Engineer: The target is a sequence from adenylyl cyclase-associated protein 1, and the design is a 63-residue minibinder.

Target: MNNVVYMFNCVNSTVVVKGKLNSVFMDSCKKSSVVFDSLVSSVEFVNCQSVQMQVLGKVPTISIDKTDGCQMYLSPESLDVEIVSSKSSEMNVLVPKGNGDYAEYPIPEQFKTTVAKSGLSTTVIESKG

Starting binder: DDHLTITIDIDEEKNKVTIEFKLKSSGEKVKITLKLKNNELTIKIKREKDGKIVTQIIKIILN

This is the structural model for those sequences.
Amino acid sequence: MNNVVYMFNCVNSTVVVKGKLNSVFMDSCKKSSVVFDSLVSSVEFVNCQSVQMQVLGKVPTISIDKTDGCQMYLSPESLDVEIVSSKSSEMNVLVPKGNGDYAEYPIPEQFKTTVAKSGLSTTVIESKG
Amino acid sequence: DDHLTITIDIDEEKNKVTIEFKLKSSGEKVKITLKLKNNELTIKIKREKDGKIVTQIIKIILN
């Protein structure tokens, strides 16, 4: 399975993909959304602003890079997804509760770094409310 | 602002891809079906606006 959907420079658009895919990419997209069933590999966001995704089946990995505003609606089948983020902000994961509702969780963006004997020590600062 | 919805349906078993474009404001739709069978590529374009439907079919013989 090598089918890939690559979105580039999409603005104010929703893309719904039906069928089997290896990967989905959103590159330099703004105010746009992607909806897909299952992926063999990953969905990746690079250089995006105010984007959303919804997986209906299973996605193994979500990668977020240089992206501000990413809403990730998960399925019950994707609760074991691994999410990797870099140089990104305003990232929220929406986890289904099983009753039609979603619980929204922010991905940490604030960290405290201190000097230690062998280098640096970094911890997450909880941003909750 | 006007919103564009693009729906892509990939059917590998039938070597067919269907793409539908829909504009939110006007409800205008363009549906493109690409199907490959026996070295023949069929492109079907269906345009719908204000209840009027126009269909165009292009076939390309691949060798």
């Amino acid at each position: 399975m090598n089918n890939v959907v690559y979105m580039f420079n999409c603005v104010n658009s929703t893309v719904v993909v039906k069928g089997k895919l290896n990967s989905v990419f959103m590159d330099s997209c703004k105010k746009s959304s992607v909806v897909f069933d299952s992926l063999v590999s990953s969905v990746e966001f690079v250089n995006c602003q105010s984007v959303q995704m919804q997986v209906l089946g299973k996605v193994p990995t979500i990668s977020i890079d240089k992206t501000d505003g990413c809403q990730m609606y998960l399925s019950p089948e994707s609760l074991d997804v691994e999410i990797v983020s870099s140089k990104s902000s305003e990232m929220n994961v929406l986890v289904p509760k099983g009753n039609g509702d979603y619980a929204e969780y922010p991905i940490p963006e604030q960290f405290k770094t201190t000097v230690a004997k062998s280098g640096l020590s970094t911890t997450v600062i909880e941003s909750k409310g | 602002d006007d919103h564009l919805t693009i729906t892509i349906d990939i059917d590998e078993e039938k070597n067919k891809v269907t793409i539908e474009f829909k504009l939110k404001s006007s409800g205008e739709k363009v549906k493109i079906t690409l199907k490959l069978k026996n070295n023949e590529l069929t492109i079907k374009i269906k345009r719908e606006k204000d209840g009027k439907i126009v269909t165009q079919i292009i076939k390309i013989i691949l060798n």

Where does it sit?

Analyst: Its first strand lies along an exposed target strand, making backbone hydrogen bonds with the target's Asn12, Thr14, Val16 and Lys18. All structures and outcomes here are computed predictions, untested by experiment.

Engineer: Take H3Y/L4Y. Binder His3 hydrogen-bonds to target Asn12 and Thr14 and rests against Ser13, while Leu4 pairs its backbone with Asn12 and Thr14.

Analyst: Predicted affinity falls sharply, and no reliable pose emerges. Two bulky rings may crowd this end of the strand, though their effects cannot be separated.

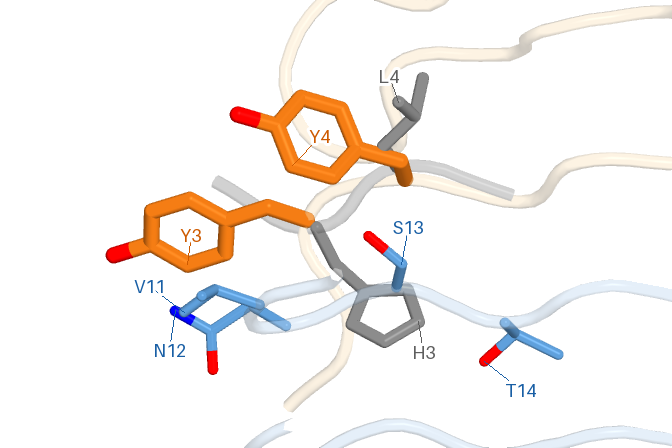
H3Y/L4Y near target Asn12, Ser13 and Thr14, with old side chains gray, new ones orange and target residues blue. Only one of the repeated predictions is pictured each time, with dashes for its possible hydrogen bonds; the text follows the consensus of the predictions, so the two can differ.

Engineer: And E12Q? Binder Glu12 touches target Met1 and hydrogen-bonds to Asn3.

Analyst: It is predicted to be neutral, so the parent sequence stays. Gln12 loses Met1 but keeps the Asn3 bond, which apparently needs no charge.

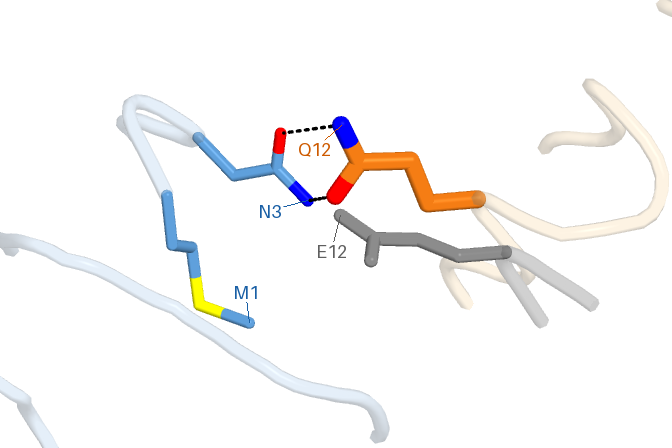
E12Q beside target Met1 and Asn3.

Engineer: What about L4D/I6Y? Like Leu4, binder Ile6 pairs with the target backbone, at Thr14 and Val16, and it also leans on Val15.

Analyst: The pair is predicted to be severely damaging, leaving the placement uncertain. Aspartate suits strands poorly, and tyrosine may be too large beside Val15.

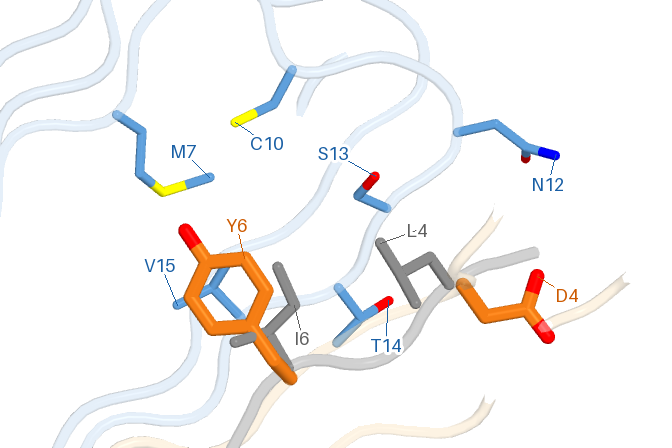
L4D/I6Y laid onto the earlier pose, near target Asn12, Thr14 and Val15.

Engineer: In D2S/T7W, binder Asp2 starts with a backbone bond to target Asn12, and Thr7 lies against Val16.

Analyst: That design comes out behind in the prediction and has no dependable pose. Tryptophan might fit badly over Val16, but either change could be responsible.

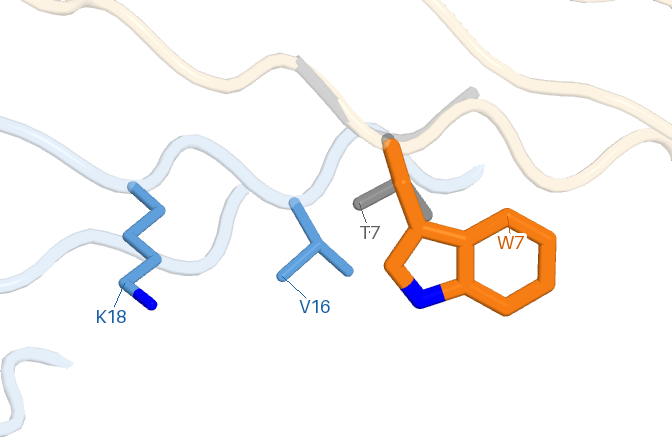
T7W near target Val16 and Lys18.

Engineer: How does L4D fare alone, at that backbone pairing with Asn12 and Thr14?

Analyst: It is predicted to be strongly deleterious, with no settled binding position. Leu4 bonds through its backbone, so its side chain probably matters by holding the strand in shape.

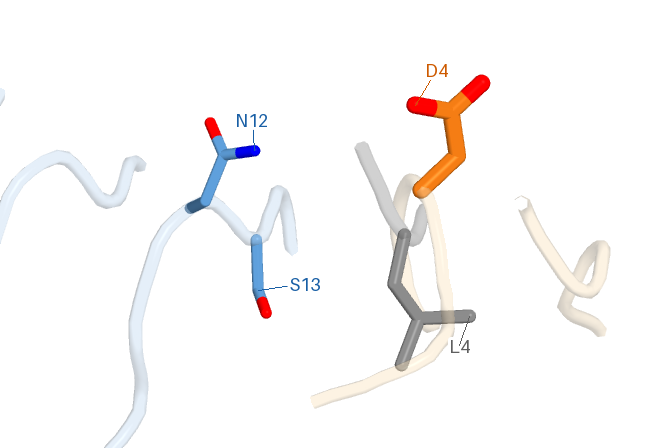
L4D laid onto the earlier pose, beside target Asn12 and Ser13.

Engineer: H3N/V17I replaces the hydrogen-bonding His3 and binder Val17, which has no lasting target contact.

Analyst: Predicted affinity falls, and the model cannot place the binder confidently. Asparagine may not reproduce the ring's fit and bonds, though an effect of Ile17 on the fold is also possible.

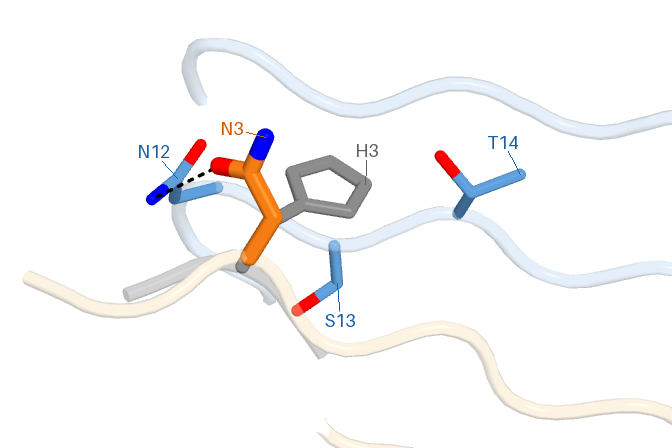
H3N near target Asn12, Ser13 and Thr14.

Engineer: What of D1S/L4K? Binder Asp1 only grazes target Asn12, and Leu4 is in the strand pairing.

Analyst: This comes out far behind in the prediction, without a trustworthy pose. Given the aspartate result, I suspect the loss of leucine, but Lys4 is not tested alone.

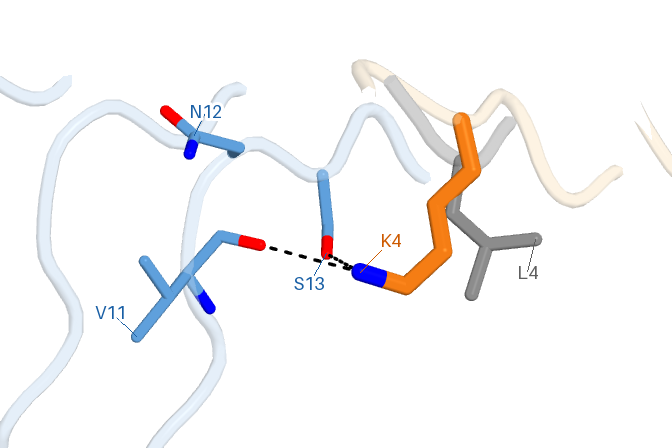
L4K near target Val11, Asn12 and Ser13.

Engineer: D2F/H3T alters two binder residues that bond to target Asn12.

Analyst: The predicted damage is large, and the docking becomes uncertain. Threonine may be too short to replace histidine's contacts, and phenylalanine may suit this polar spot poorly.

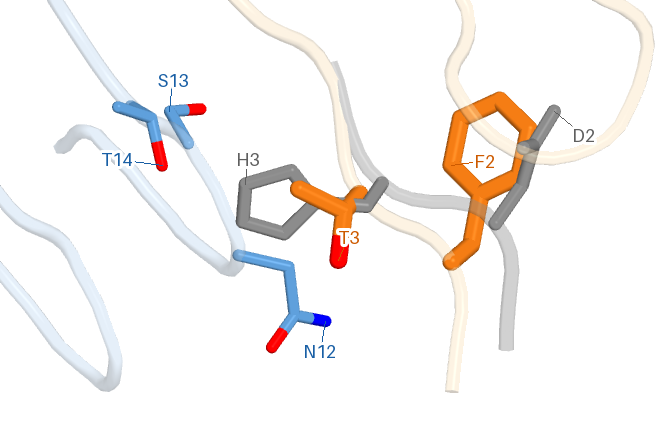
D2F/H3T beside target Asn12, Ser13 and Thr14.

Engineer: Consider T7V/I60V. Binder Thr7 touches target Val16, while Ile60 has no consistent target contact.

Analyst: The pair is predicted to be advantageous and becomes the parent sequence. Val7 contacts both Val16 and Lys18, and Val60 still has no steady partner. Replacing a hydroxyl with a methyl plausibly suits Val16 and the lysine's hydrocarbon stem, although neither change is isolated.

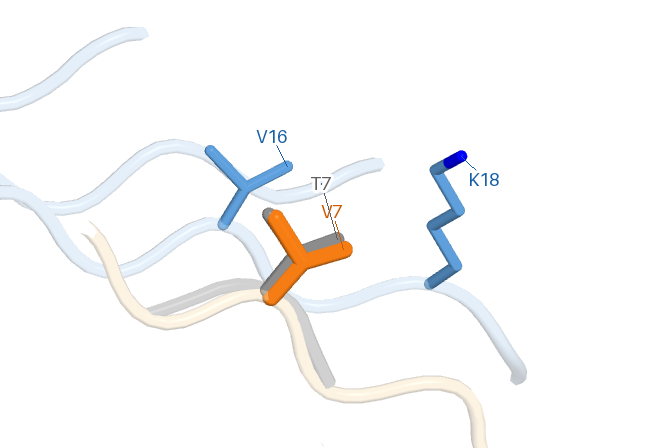
T7V beside target Val16 and Lys18.

Engineer: On that parent sequence, what does L4H do where Leu4 pairs with Asn12 and Thr14?

Analyst: Predicted affinity drops steeply, and no convincing pose remains. A polar ring seems unable to supply leucine's support for the strand.

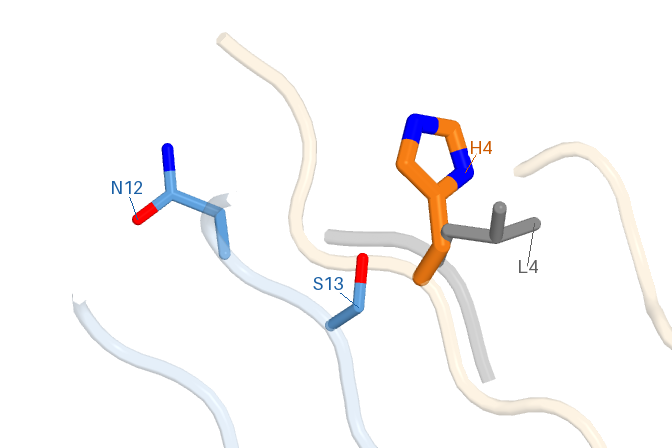
L4H near target Asn12 and Ser13.

Engineer: And I8R? Binder Ile8 nestles against target Val15 and Val17, with backbone bonds to Val16 and Lys18.

Analyst: It is predicted to be highly deleterious, and the placement is unreliable. Arginine probably forces a charge into a hydrophobic patch.

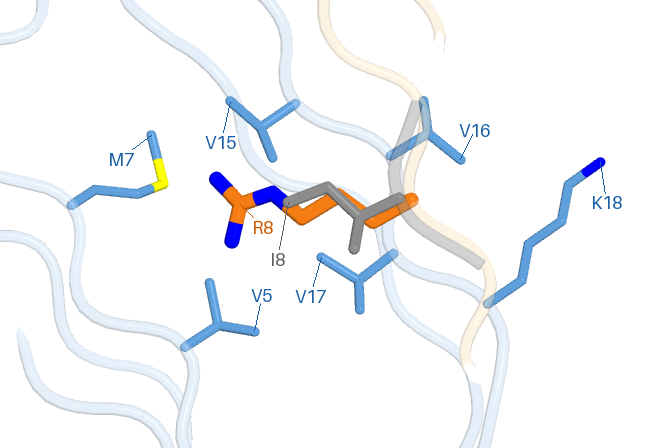
I8R laid onto the earlier pose, near target Val15, Val16, Val17 and Lys18.

Engineer: I6P/E12S changes binder Ile6, paired with target Thr14 and Val16, and Glu12, bonded to Asn3.

Analyst: The design comes out well behind in the prediction, with no secure pose. Proline lacks the backbone NH needed for pairing, making it the likelier cause, though serine may contribute.

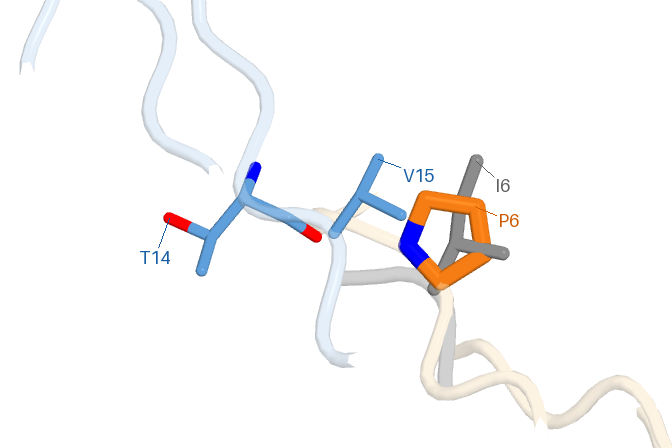
I6P laid onto the earlier pose, beside target Thr14 and Val15.

Engineer: What happens to Leu4's pairing with Asn12 and Thr14 under L4Q?

Analyst: The change is predicted to be damaging, though less so than aspartate or histidine. The pairing survives and binder Thr5 gains contact with target Thr14, but Asp2 loses its Asn12 bond. Flexible, uncharged glutamine may partly mimic leucine.

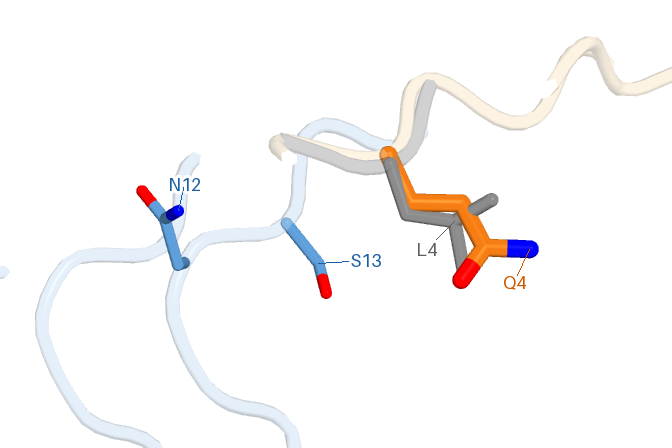
L4Q beside target Asn12 and Ser13.

Engineer: In D1S/T5N, binder Asp1 and Thr5 only brush target Asn12 and Thr14, respectively.

Analyst: Predicted affinity falls. The new residues remain marginal contacts, but Asp2 and His3 each lose a bond to Asn12, and Ile8 leaves target Val17. Asparagine favors strands less than threonine, which could loosen the pairing, though Ser1 may share responsibility.

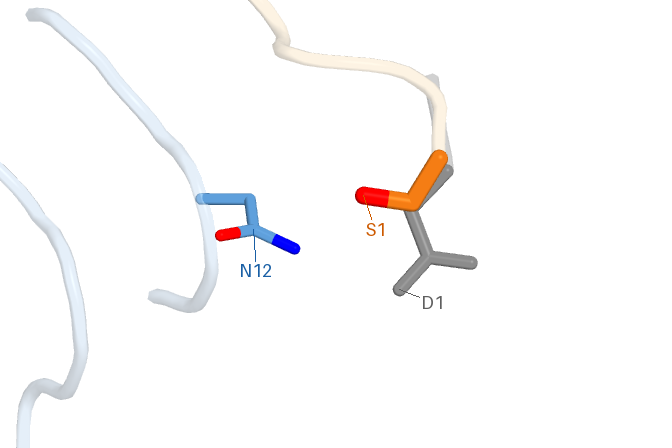
D1S near target Asn12.

Engineer: Take I10R/K24E. Binder Ile10 pairs with target Lys18 and touches Leu21, while Lys24 has no stable target contact.

Analyst: This is predicted to be beneficial, and both changes enter the parent sequence. Arg10 keeps the pairing but loses Leu21, and Glu24 makes no steady contact. The pose shifts: binder Arg47 bonds to target Ser13 and the Val11 backbone, and Thr55 makes a backbone bond to Asn9. Asp2 and His3 each lose an Asn12 bond, and Ile8 loses Val17. The gain may come from the repositioning, which neither change alone can be credited with.

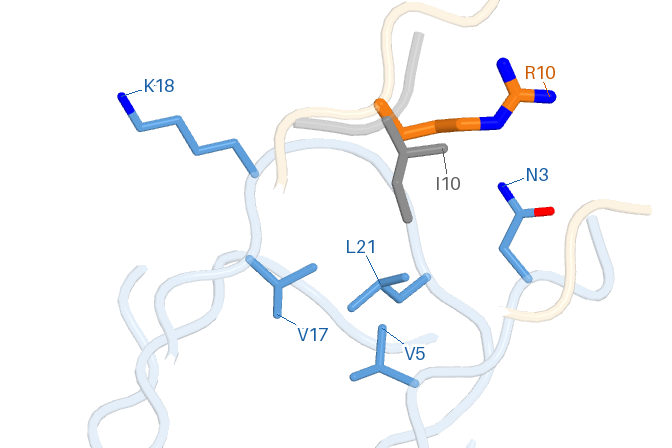
I10R near target Val17, Lys18 and Leu21.

Engineer: What about E12D, with binder Glu12 touching target Met1 and bonding to Asn3?

Analyst: It comes out behind in the prediction. Asp12 holds neither contact. Since glutamine is tolerated in the starting design, reach probably matters more than charge.

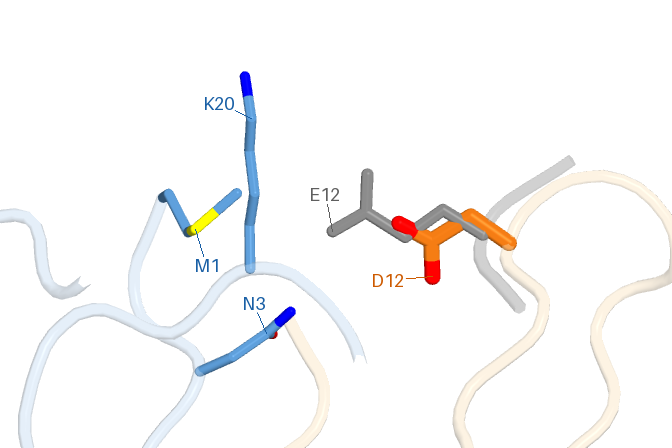
E12D near target Met1, Asn3 and Lys20.

Engineer: And T55I? Binder Thr55 has a backbone bond to target Asn9.

Analyst: Predicted affinity rises, and the change is kept. Ile55 retains that bond, and Asp2 and His3 regain their Asn12 bonds, while Arg10 loses its Lys18 pairing and Ile61 its packing against target Val4. Isoleucine may steady the binder's fifth strand, but its own contacts do not explain the gain.

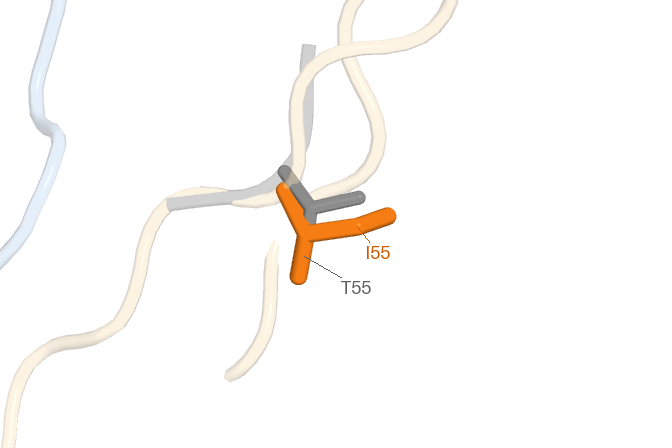
T55I, with no target residue close enough to be drawn.

Engineer: Which design is best overall?

Analyst: The one carrying T7V/I10R/K24E/T55I/I60V, which comes out far ahead of the start in the prediction and has a confidently modelled interface.

Final binder: DDHLTIVIDRDEEKNKVTIEFKLESSGEKVKITLKLKNNELTIKIKREKDGKIVIQIIKVILN

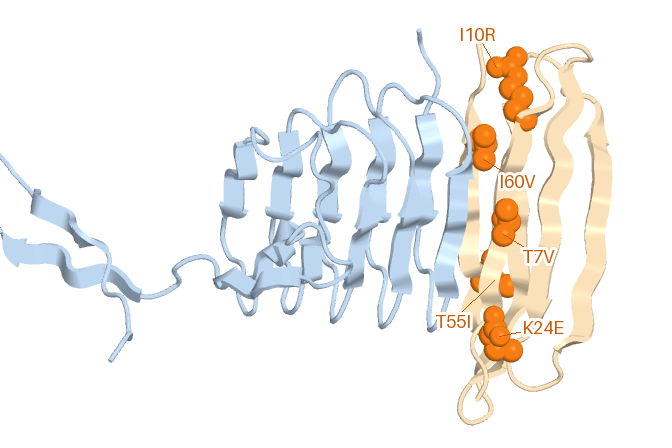
The final complex, with the target pale blue, the binder pale orange and the changed side chains as orange spheres.

Engineer: So what does this target want?

Analyst: The predictions favor pairing with two target strands. Binder Leu4, Ile6 and Ile8 make backbone bonds along target Asn12 to Lys18, while binder Ile57, Lys59 and Ile61 pair with target Phe8, Tyr6 and Val4. Binder Arg47 and Gln56 add hydrogen bonds to target Val11 and Ser13.

In the binder, they favor leucine at 4, branched hydrophobic residues at 6, 7, 8 and 55, histidine at 3 and a long polar side chain at 12. They disfavor polar or charged residues at 4, arginine at 8 and aspartate at 12. Proline and bulky aromatics in the first strand also look risky, though that evidence, like the case for His3, Ile6 and Val7, comes from combined changes.